Designing a minibinder for small ubiquitin-related modifier

The target is small ubiquitin-related modifier from Lophotrochozoa.

Target sequence: MSEEHKKDEKKDSEHINLKVSGQDGSVVLFKIKRHTPLRKLMQAYIDRTGAKKEQLRFRFDGSVINEDDTPAGLDMEDGDAIDAFQAQTGGGSN

Starting binder: PPLRLSKPEFDDAKSYLMRRMARREFAARNGGRPPSEEEARAWRRANRPRLRELAYMIVRALQ

Backbone model:
Amino acid sequence: MSEEHKKDEKKDSEHINLKVSGQDGSVVLFKIKRHTPLRKLMQAYIDRTGAKKEQLRFRFDGSVINEDDTPAGLDMEDGDAIDAFQAQTGGGSN
Amino acid sequence: PPLRLSKPEFDDAKSYLMRRMARREFAARNGGRPPSEEEARAWRRANRPRLRELAYMIVRALQ
Repeated sequence: MSEEHKKDEKKDSEHINLKVSGQDGSVVLFKIKRHTPLRKLMQAYIDRTGAKKEQLRFRFDGSVINEDDTPAGLDMEDGDAIDAFQAQTGGGSN
Repeated sequence: PPLRLSKPEFDDAKSYLMRRMARREFAARNGGRPPSEEEARAWRRANRPRLRELAYMIVRALQ
């Protein structure tokens, strides 16, 4: 019985919980594996909020996040926050 | 000889080195005293761009 709970805890340790804070005051929580490209989190955030993909940028620790970055590669920890913002809404497209 | 690291393995090695370097830097400035987890995290956050670049170069050199 207790072994099953410990196995579940081990599986949860492969995932981390991240917060994505929008400039509109929204906060969305995501659970993601440490080696999953952050573009998946960005897309999920876009899908939930209805934001336009080309208008959003995501930042962690003062640096813009690239699509191929991973939580592991950026040394993210459980509970860390990502900032989403649309500062360039009028100037970003061709 | 070890295979070239996959991206997940590369990212983990980089993260490990960042943490190790942060602990070493803290200890060097504090008479050898190891940092607490909070102190180490604060050092990593304050120095993350530099530590990430250094860790990247080290892991890349071991390929």

All structures and binding effects here are model predictions, not experimental findings.

Q: Binder D12, in helix 1, forms a salt bridge with target R34 and hydrogen-bonds to and rests against H35. Would you kindly tell me whether D12W is predicted to improve on the reference, the best design so far?

A: No, it is a step backward, with no reliable binding pose. Tryptophan gives up the charge that pairs with R34 and is probably too bulky beside H35.

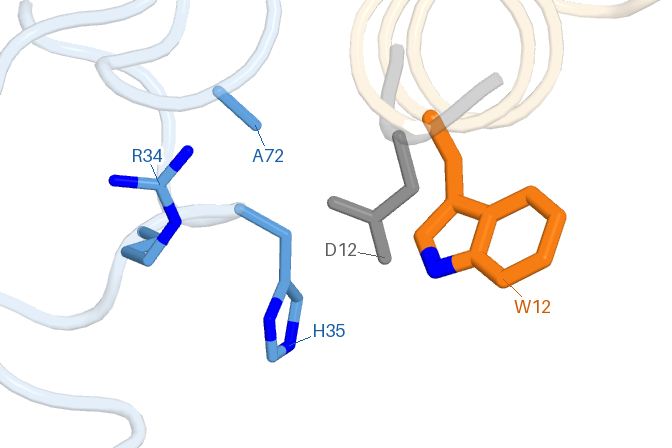
Binder replacement D12W, with the old side chain gray, the new one orange, and target R34, H35 and A72 blue. Here and below, any dashes link polar atoms that lie close in one sampled model; the discussion ignores those that don't recur across predictions.

Q: Binder R48, in helix 2, lies against target F60 and D61 and forms salt bridges with D61 and D75. Could you estimate whether R48F strengthens, weakens or preserves binding?

A: It strengthens binding greatly, by this estimate, and becomes the reference. F48 packs against target F60, D61, S63 and L74, while binder R19 gains a salt bridge to target E77. Covering the nonpolar F60 and L74 with a ring seems worth more than arginine's salt bridges, which compete with water.

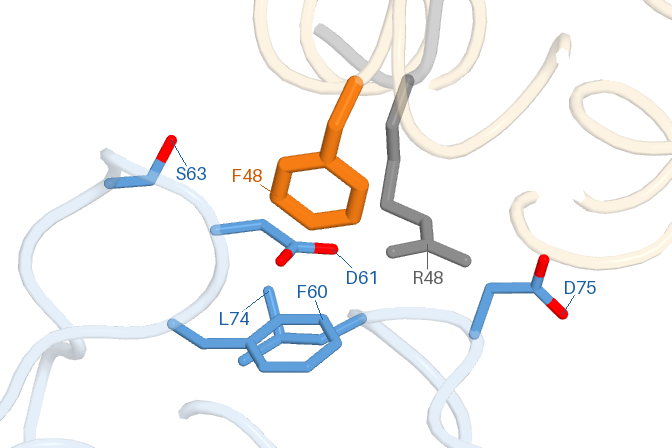
R48F with target F60, D61, S63, L74 and D75.

Q: Binder P8 rests on target H35, R19 pairs with the acidic D75 and E77, and P49 grazes D61 and S63. Does P8M/R19Y/P49R lose or gain predicted affinity?

A: It loses a great deal, and the model cannot place it with confidence. Removing R19's positive charge is a plausible cause, though the three replacements cannot be separated.

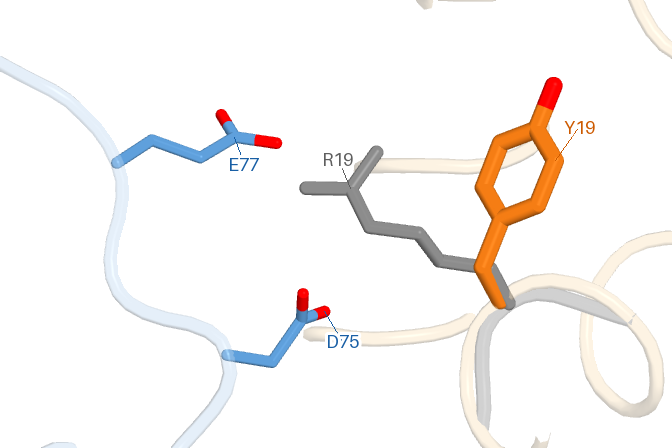
R19Y, laid onto the earlier design's pose, with target D75 and E77.

Q: Binder S15, in helix 1, touches and hydrogen-bonds to target D75. Would S15P help or hurt the modelled interaction?

A: It hurts badly, leaving no dependable pose. Proline has neither serine's hydroxyl nor a backbone NH, so it likely both loses the bond to D75 and distorts the helix.

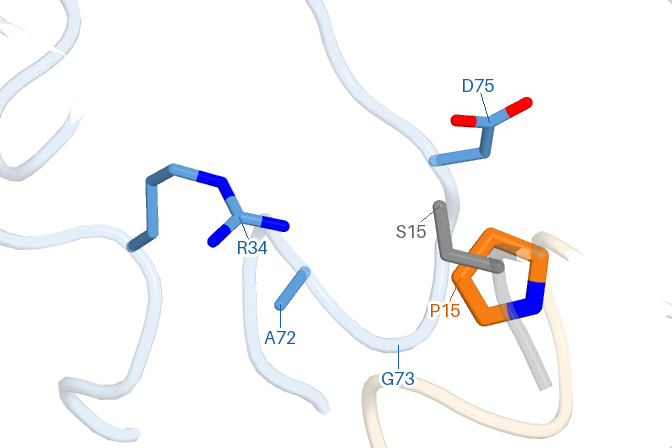
S15P with target R34, A72, G73 and D75.

Q: Binder D11 hydrogen-bonds to target T70 and sits against A72 and G73, at the start of a short helix. Is D11L predicted to be an improvement?

A: No, it is a long step backward, and its placement is uncertain. Leucine is roughly aspartate's shape but cannot accept a hydrogen bond, which suggests that the polar link to T70 matters.

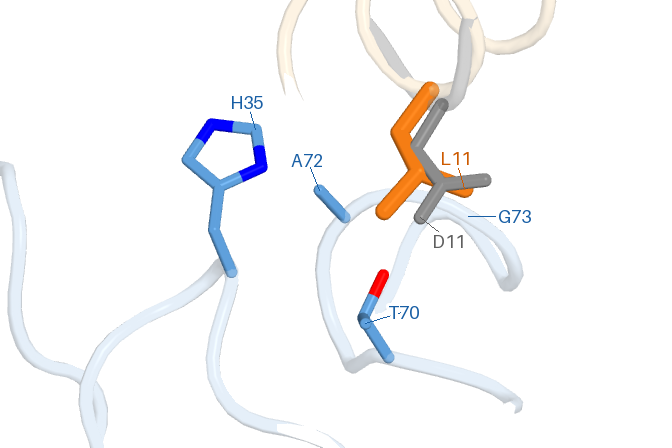
D11L, laid onto the earlier design's pose, with target H35, T70, A72 and G73.

Q: Binder D12 engages target R34 and H35. In helix 2, binder R41 forms salt bridges with target E77 and D80, and R44 with D75 and E77. What is your best estimate of how D12S/R41Y/R44E affects binding?

A: It weakens binding sharply, by this estimate, and no convincing complex emerges. All three residues lose their salt bridges, and E44 would face an acidic patch that probably repels it. Each replacement's share is unknown.

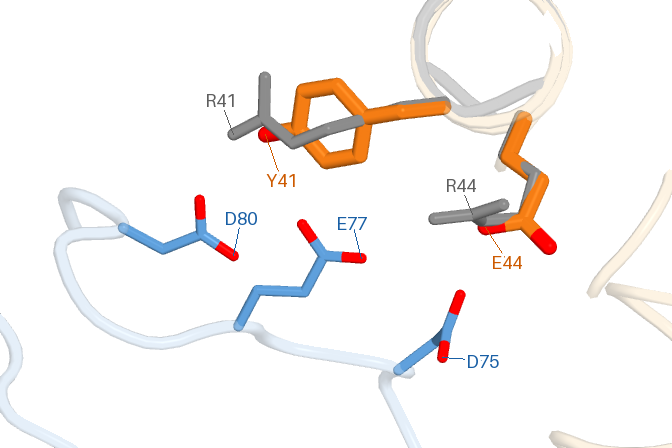
R41Y and R44E, laid onto the earlier design's pose, with target D75, E77 and D80.

Q: Binder P8 rests on target H35, R24 has no lasting target contact, and R44 pairs with D75 and E77. Could you tell me whether P8I/R24M/R44L loses or gains predicted affinity?

A: It gains, and all three replacements are carried forward. I8 still packs on H35, M24 remains out of contact, and L44 only brushes D75. Binder P49 now meets target G62, and binder R52 gains contact with S63 and a hydrogen bond to the V64 backbone. Salt bridges from binder D12 to R34 and from R19 to E77 disappear.

Helix 2 may be settling more snugly, but no single replacement can be credited. R44's salt bridges are evidently dispensable in this combination.

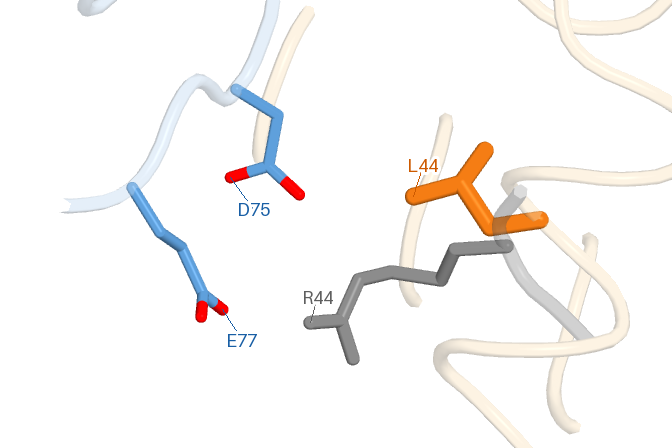
R44L with target D75 and E77.

Q: Binder S15 hydrogen-bonds to target D75 and the A72 backbone, R19 pairs with D75, and R41 with E77 and D80. Would S15T/R19Q/R41E help or hurt, according to the model?

A: It hurts severely, and the model finds no trustworthy pose. Two positive charges facing the target's acids are gone, one of them reversed. That is a likely explanation, although threonine's extra methyl group could also contribute.

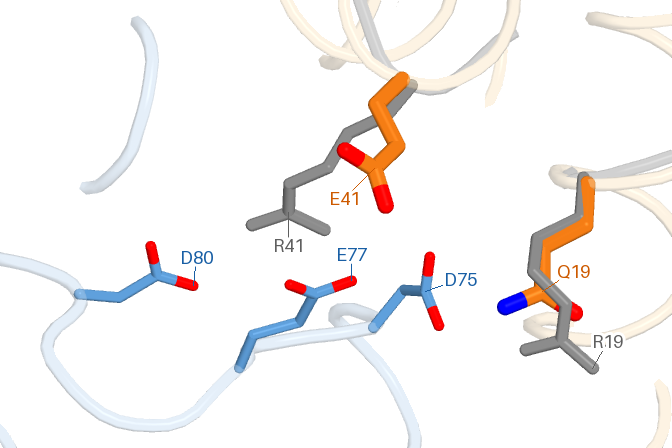
R41E and R19Q, laid onto the earlier design's pose, with target D75, E77 and D80.

Q: Binder S15 bonds to target A72 and D75, R41 pairs with E77 and D80, and F48 covers the patch around F60 and L74. Would you let me know whether S15Y/R41K/F48N is predicted to improve on the reference?

A: No, it falls far behind, with no well-defined pose. Tyrosine may not fit in serine's space, and asparagine is a small, polar stand-in for a ring. Lysine keeps the charge at 41, but its own effect is hidden by the others.

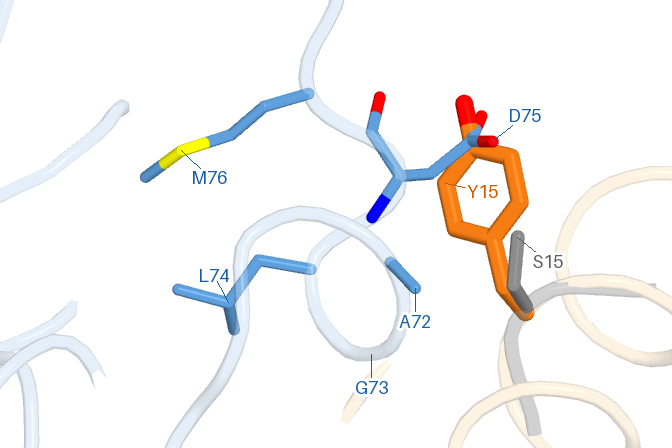
S15Y, laid onto the earlier design's pose, with target A72, G73, L74, D75 and M76.

Q: In the reference, binder D12 hydrogen-bonds to target H35. Would you expect D12H to strengthen, weaken or preserve binding?

A: It is expected to weaken binding greatly. H12 makes only a glancing contact with target A72, the bond to H35 is gone, and binder I8 loses its contact with H35 too. As with tryptophan, a ring seems unable to do aspartate's job, even though the reference has no salt bridge to R34 left to lose.

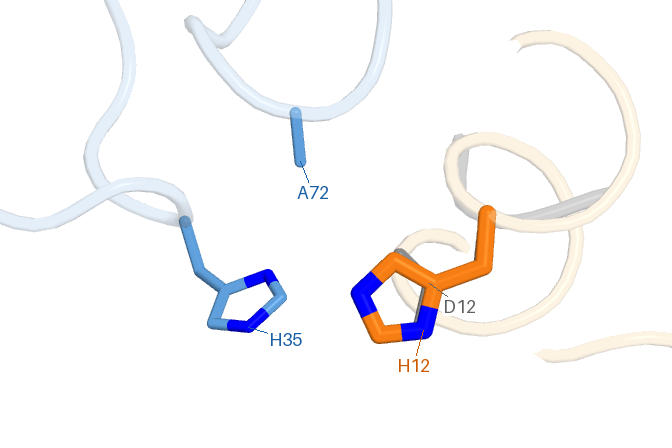
D12H with target H35 and A72.

Q: Binder F48 packs against target F60, D61, S63 and L74. I'd be thankful to know whether F48L loses or gains predicted affinity.

A: It loses heavily and cannot be placed reliably. Leucine is also hydrophobic, so that property alone appears insufficient. The patch probably needs the reach and flat face of the aromatic ring.

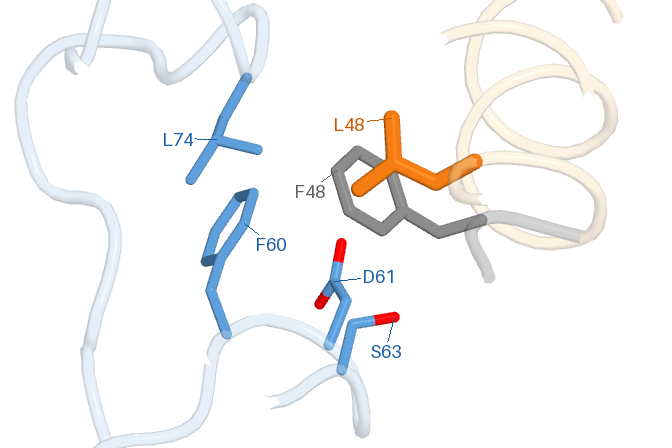
F48L with target F60, D61, S63 and L74.

Q: Binder D12 hydrogen-bonds to target H35, K14 lies against G73 and bonds to its backbone, and L44 skims D75. Would D12Q/K14N/L44Y help or hurt the computed interaction?

A: It hurts considerably, and the binding arrangement becomes uncertain. Glutamine removes the charge at 12, and asparagine may be too short to reach G73. The result agrees with the other losses at position 12 without isolating a cause.

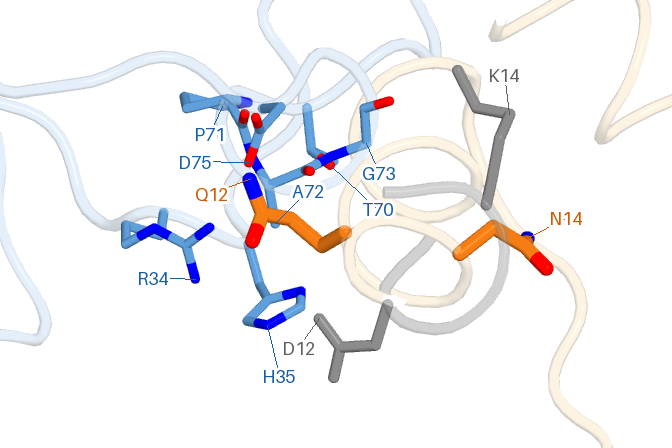
D12Q and K14N, laid onto the earlier design's pose, with nearby target residues including H35 and G73.

Q: Binder S15 bonds to target A72 and D75, M24 makes no steady contact, and F48 sits on F60 and L74. Is S15L/M24R/F48R predicted to be an improvement?

A: No, it is a major setback, without a credible pose. Restoring arginine at 48 undoes a large earlier gain, which may be explanation enough. Leucine at 15 also removes the hydroxyl, while the effect of restoring R24 is unknown.

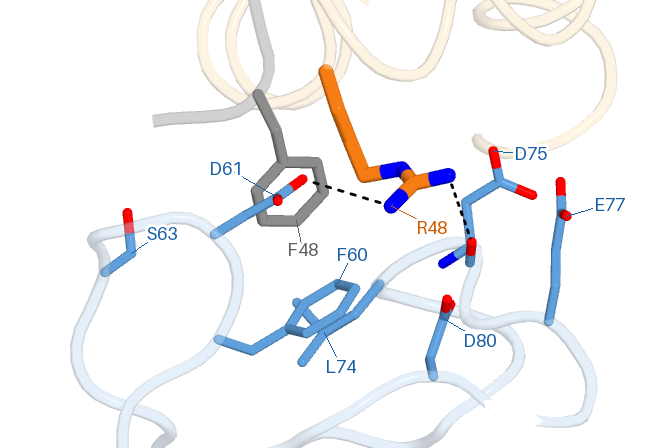
F48R with nearby target residues including F60, D61, S63, L74 and D75.

Q: Binder R20, in helix 1, has no persistent contact with the target. Could you estimate whether R20L strengthens, weakens or preserves binding?

A: It strengthens binding, by this estimate, and the variant becomes the reference. L20 makes no steady target contact either, so the contacts do not explain the gain. An effect on the binder's own fold is possible but unproven.

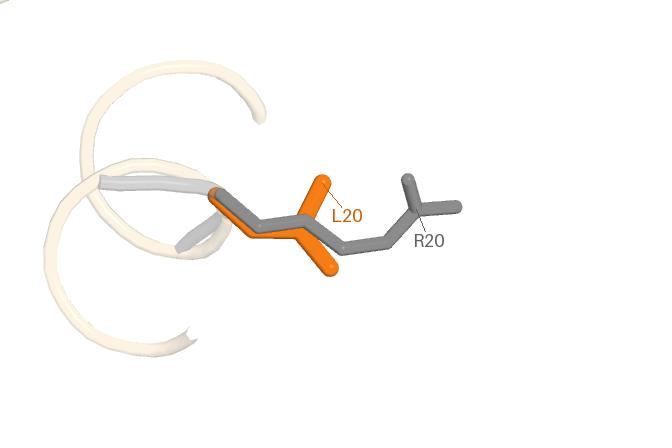
R20L, with no target residue close enough to be drawn.

Q: Binder R52, in helix 2, lies along target S63 and L74, hydrogen-bonds to the V64 backbone and forms a salt bridge with D69. Does R52I lose or gain predicted affinity?

A: It loses a great deal, and no secure pose remains. Arginine offers a long stalk for packing and a charged tip for polar partners. Short, nonpolar isoleucine presumably cannot serve both roles.

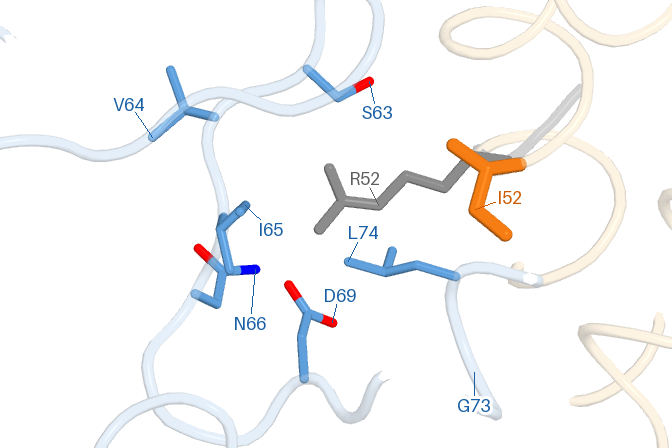
R52I, laid onto the earlier design's pose, with nearby target residues including S63, V64, D69 and L74.

Q: Binder R19 rests against target D75 and forms a salt bridge with it. Would R19V help or hurt the predicted interaction?

A: It hurts markedly, and the model is unsure where the binder sits. Valine lacks arginine's charge and reach, and is less suited to a helix. This lone replacement suggests that losing R19 also contributed to the setbacks of the variants carrying tyrosine or glutamine there.

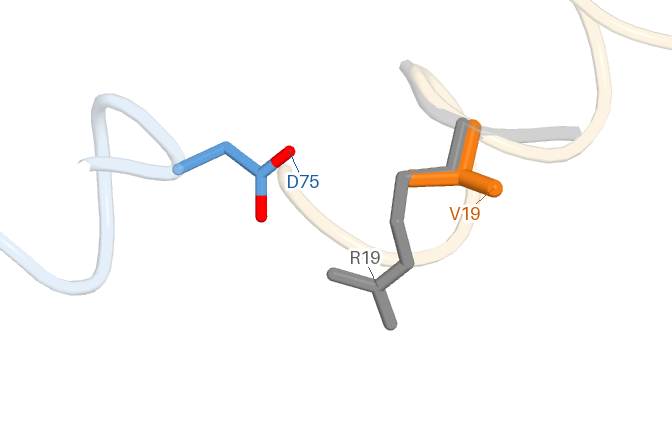
R19V, laid onto the earlier design's pose, with target D75.

Q: Binder M18 lightly touches target G73 and L74, R19 pairs with D75, and P49 packs on G62. Would you kindly say whether M18I/R19H/P49T is predicted to improve on the reference?

A: No, it is a large step backward, lacking a reliable pose. Histidine is shorter than arginine and mostly uncharged, so the salt bridge to D75 is probably lost. That could suffice, leaving the effects at 18 and 49 unresolved.

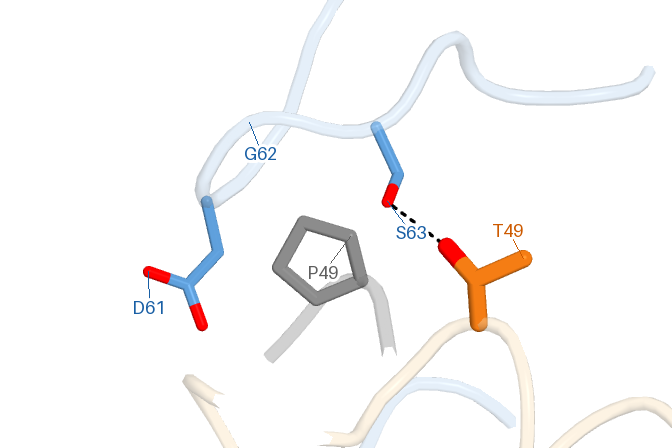
P49T with target D61, G62 and S63.

The best design overall carries P8I/R20L/R24M/R44L/R48F. It is predicted to bind far better than the starting binder, and its interface is modelled with confidence.

Final binder: PPLRLSKIEFDDAKSYLMRLMARMEFAARNGGRPPSEEEARAWLRANFPRLRELAYMIVRALQ

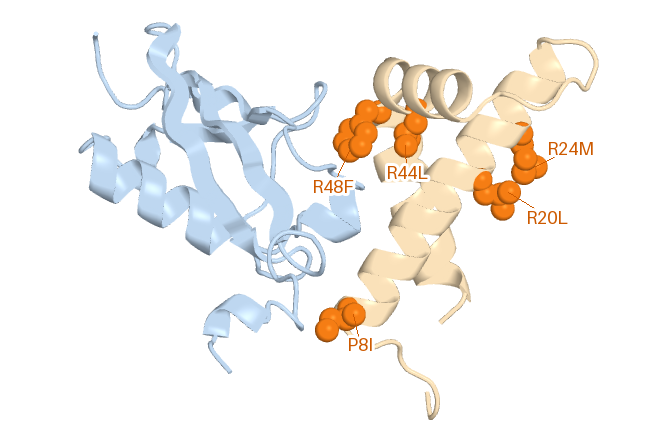
The final complex, with the target pale blue, the binder pale orange, and side chains that differ from the start as orange spheres.

For this target, the predictions favor an aromatic contact supported by well-placed polar ones. In binder helix 2, they favor phenylalanine at 48 over target F60 and L74, and arginine at 52 reaching V64 and D69. Binder R41 and R45 pair with the target acids E77, D61 and D80, though neither was tested alone.

In helix 1, they favor aspartate at 11 for target T70, aspartate at 12 for H35, and serine at 15 and arginine at 19 beside D75. Binder K7 and K14 add hydrogen bonds to the target backbone at D68 and G73. Nonpolar side chains are accepted at 8, 20, 24 and 44, with only leucine at 20 shown to help by itself.

The predictions argue against rings at 12, proline at 15, leucine or arginine at 48, and nonpolar replacements at 11, 19 or 52. Less directly, they also discourage acidic side chains at 41 and 44, which face the target's own acids.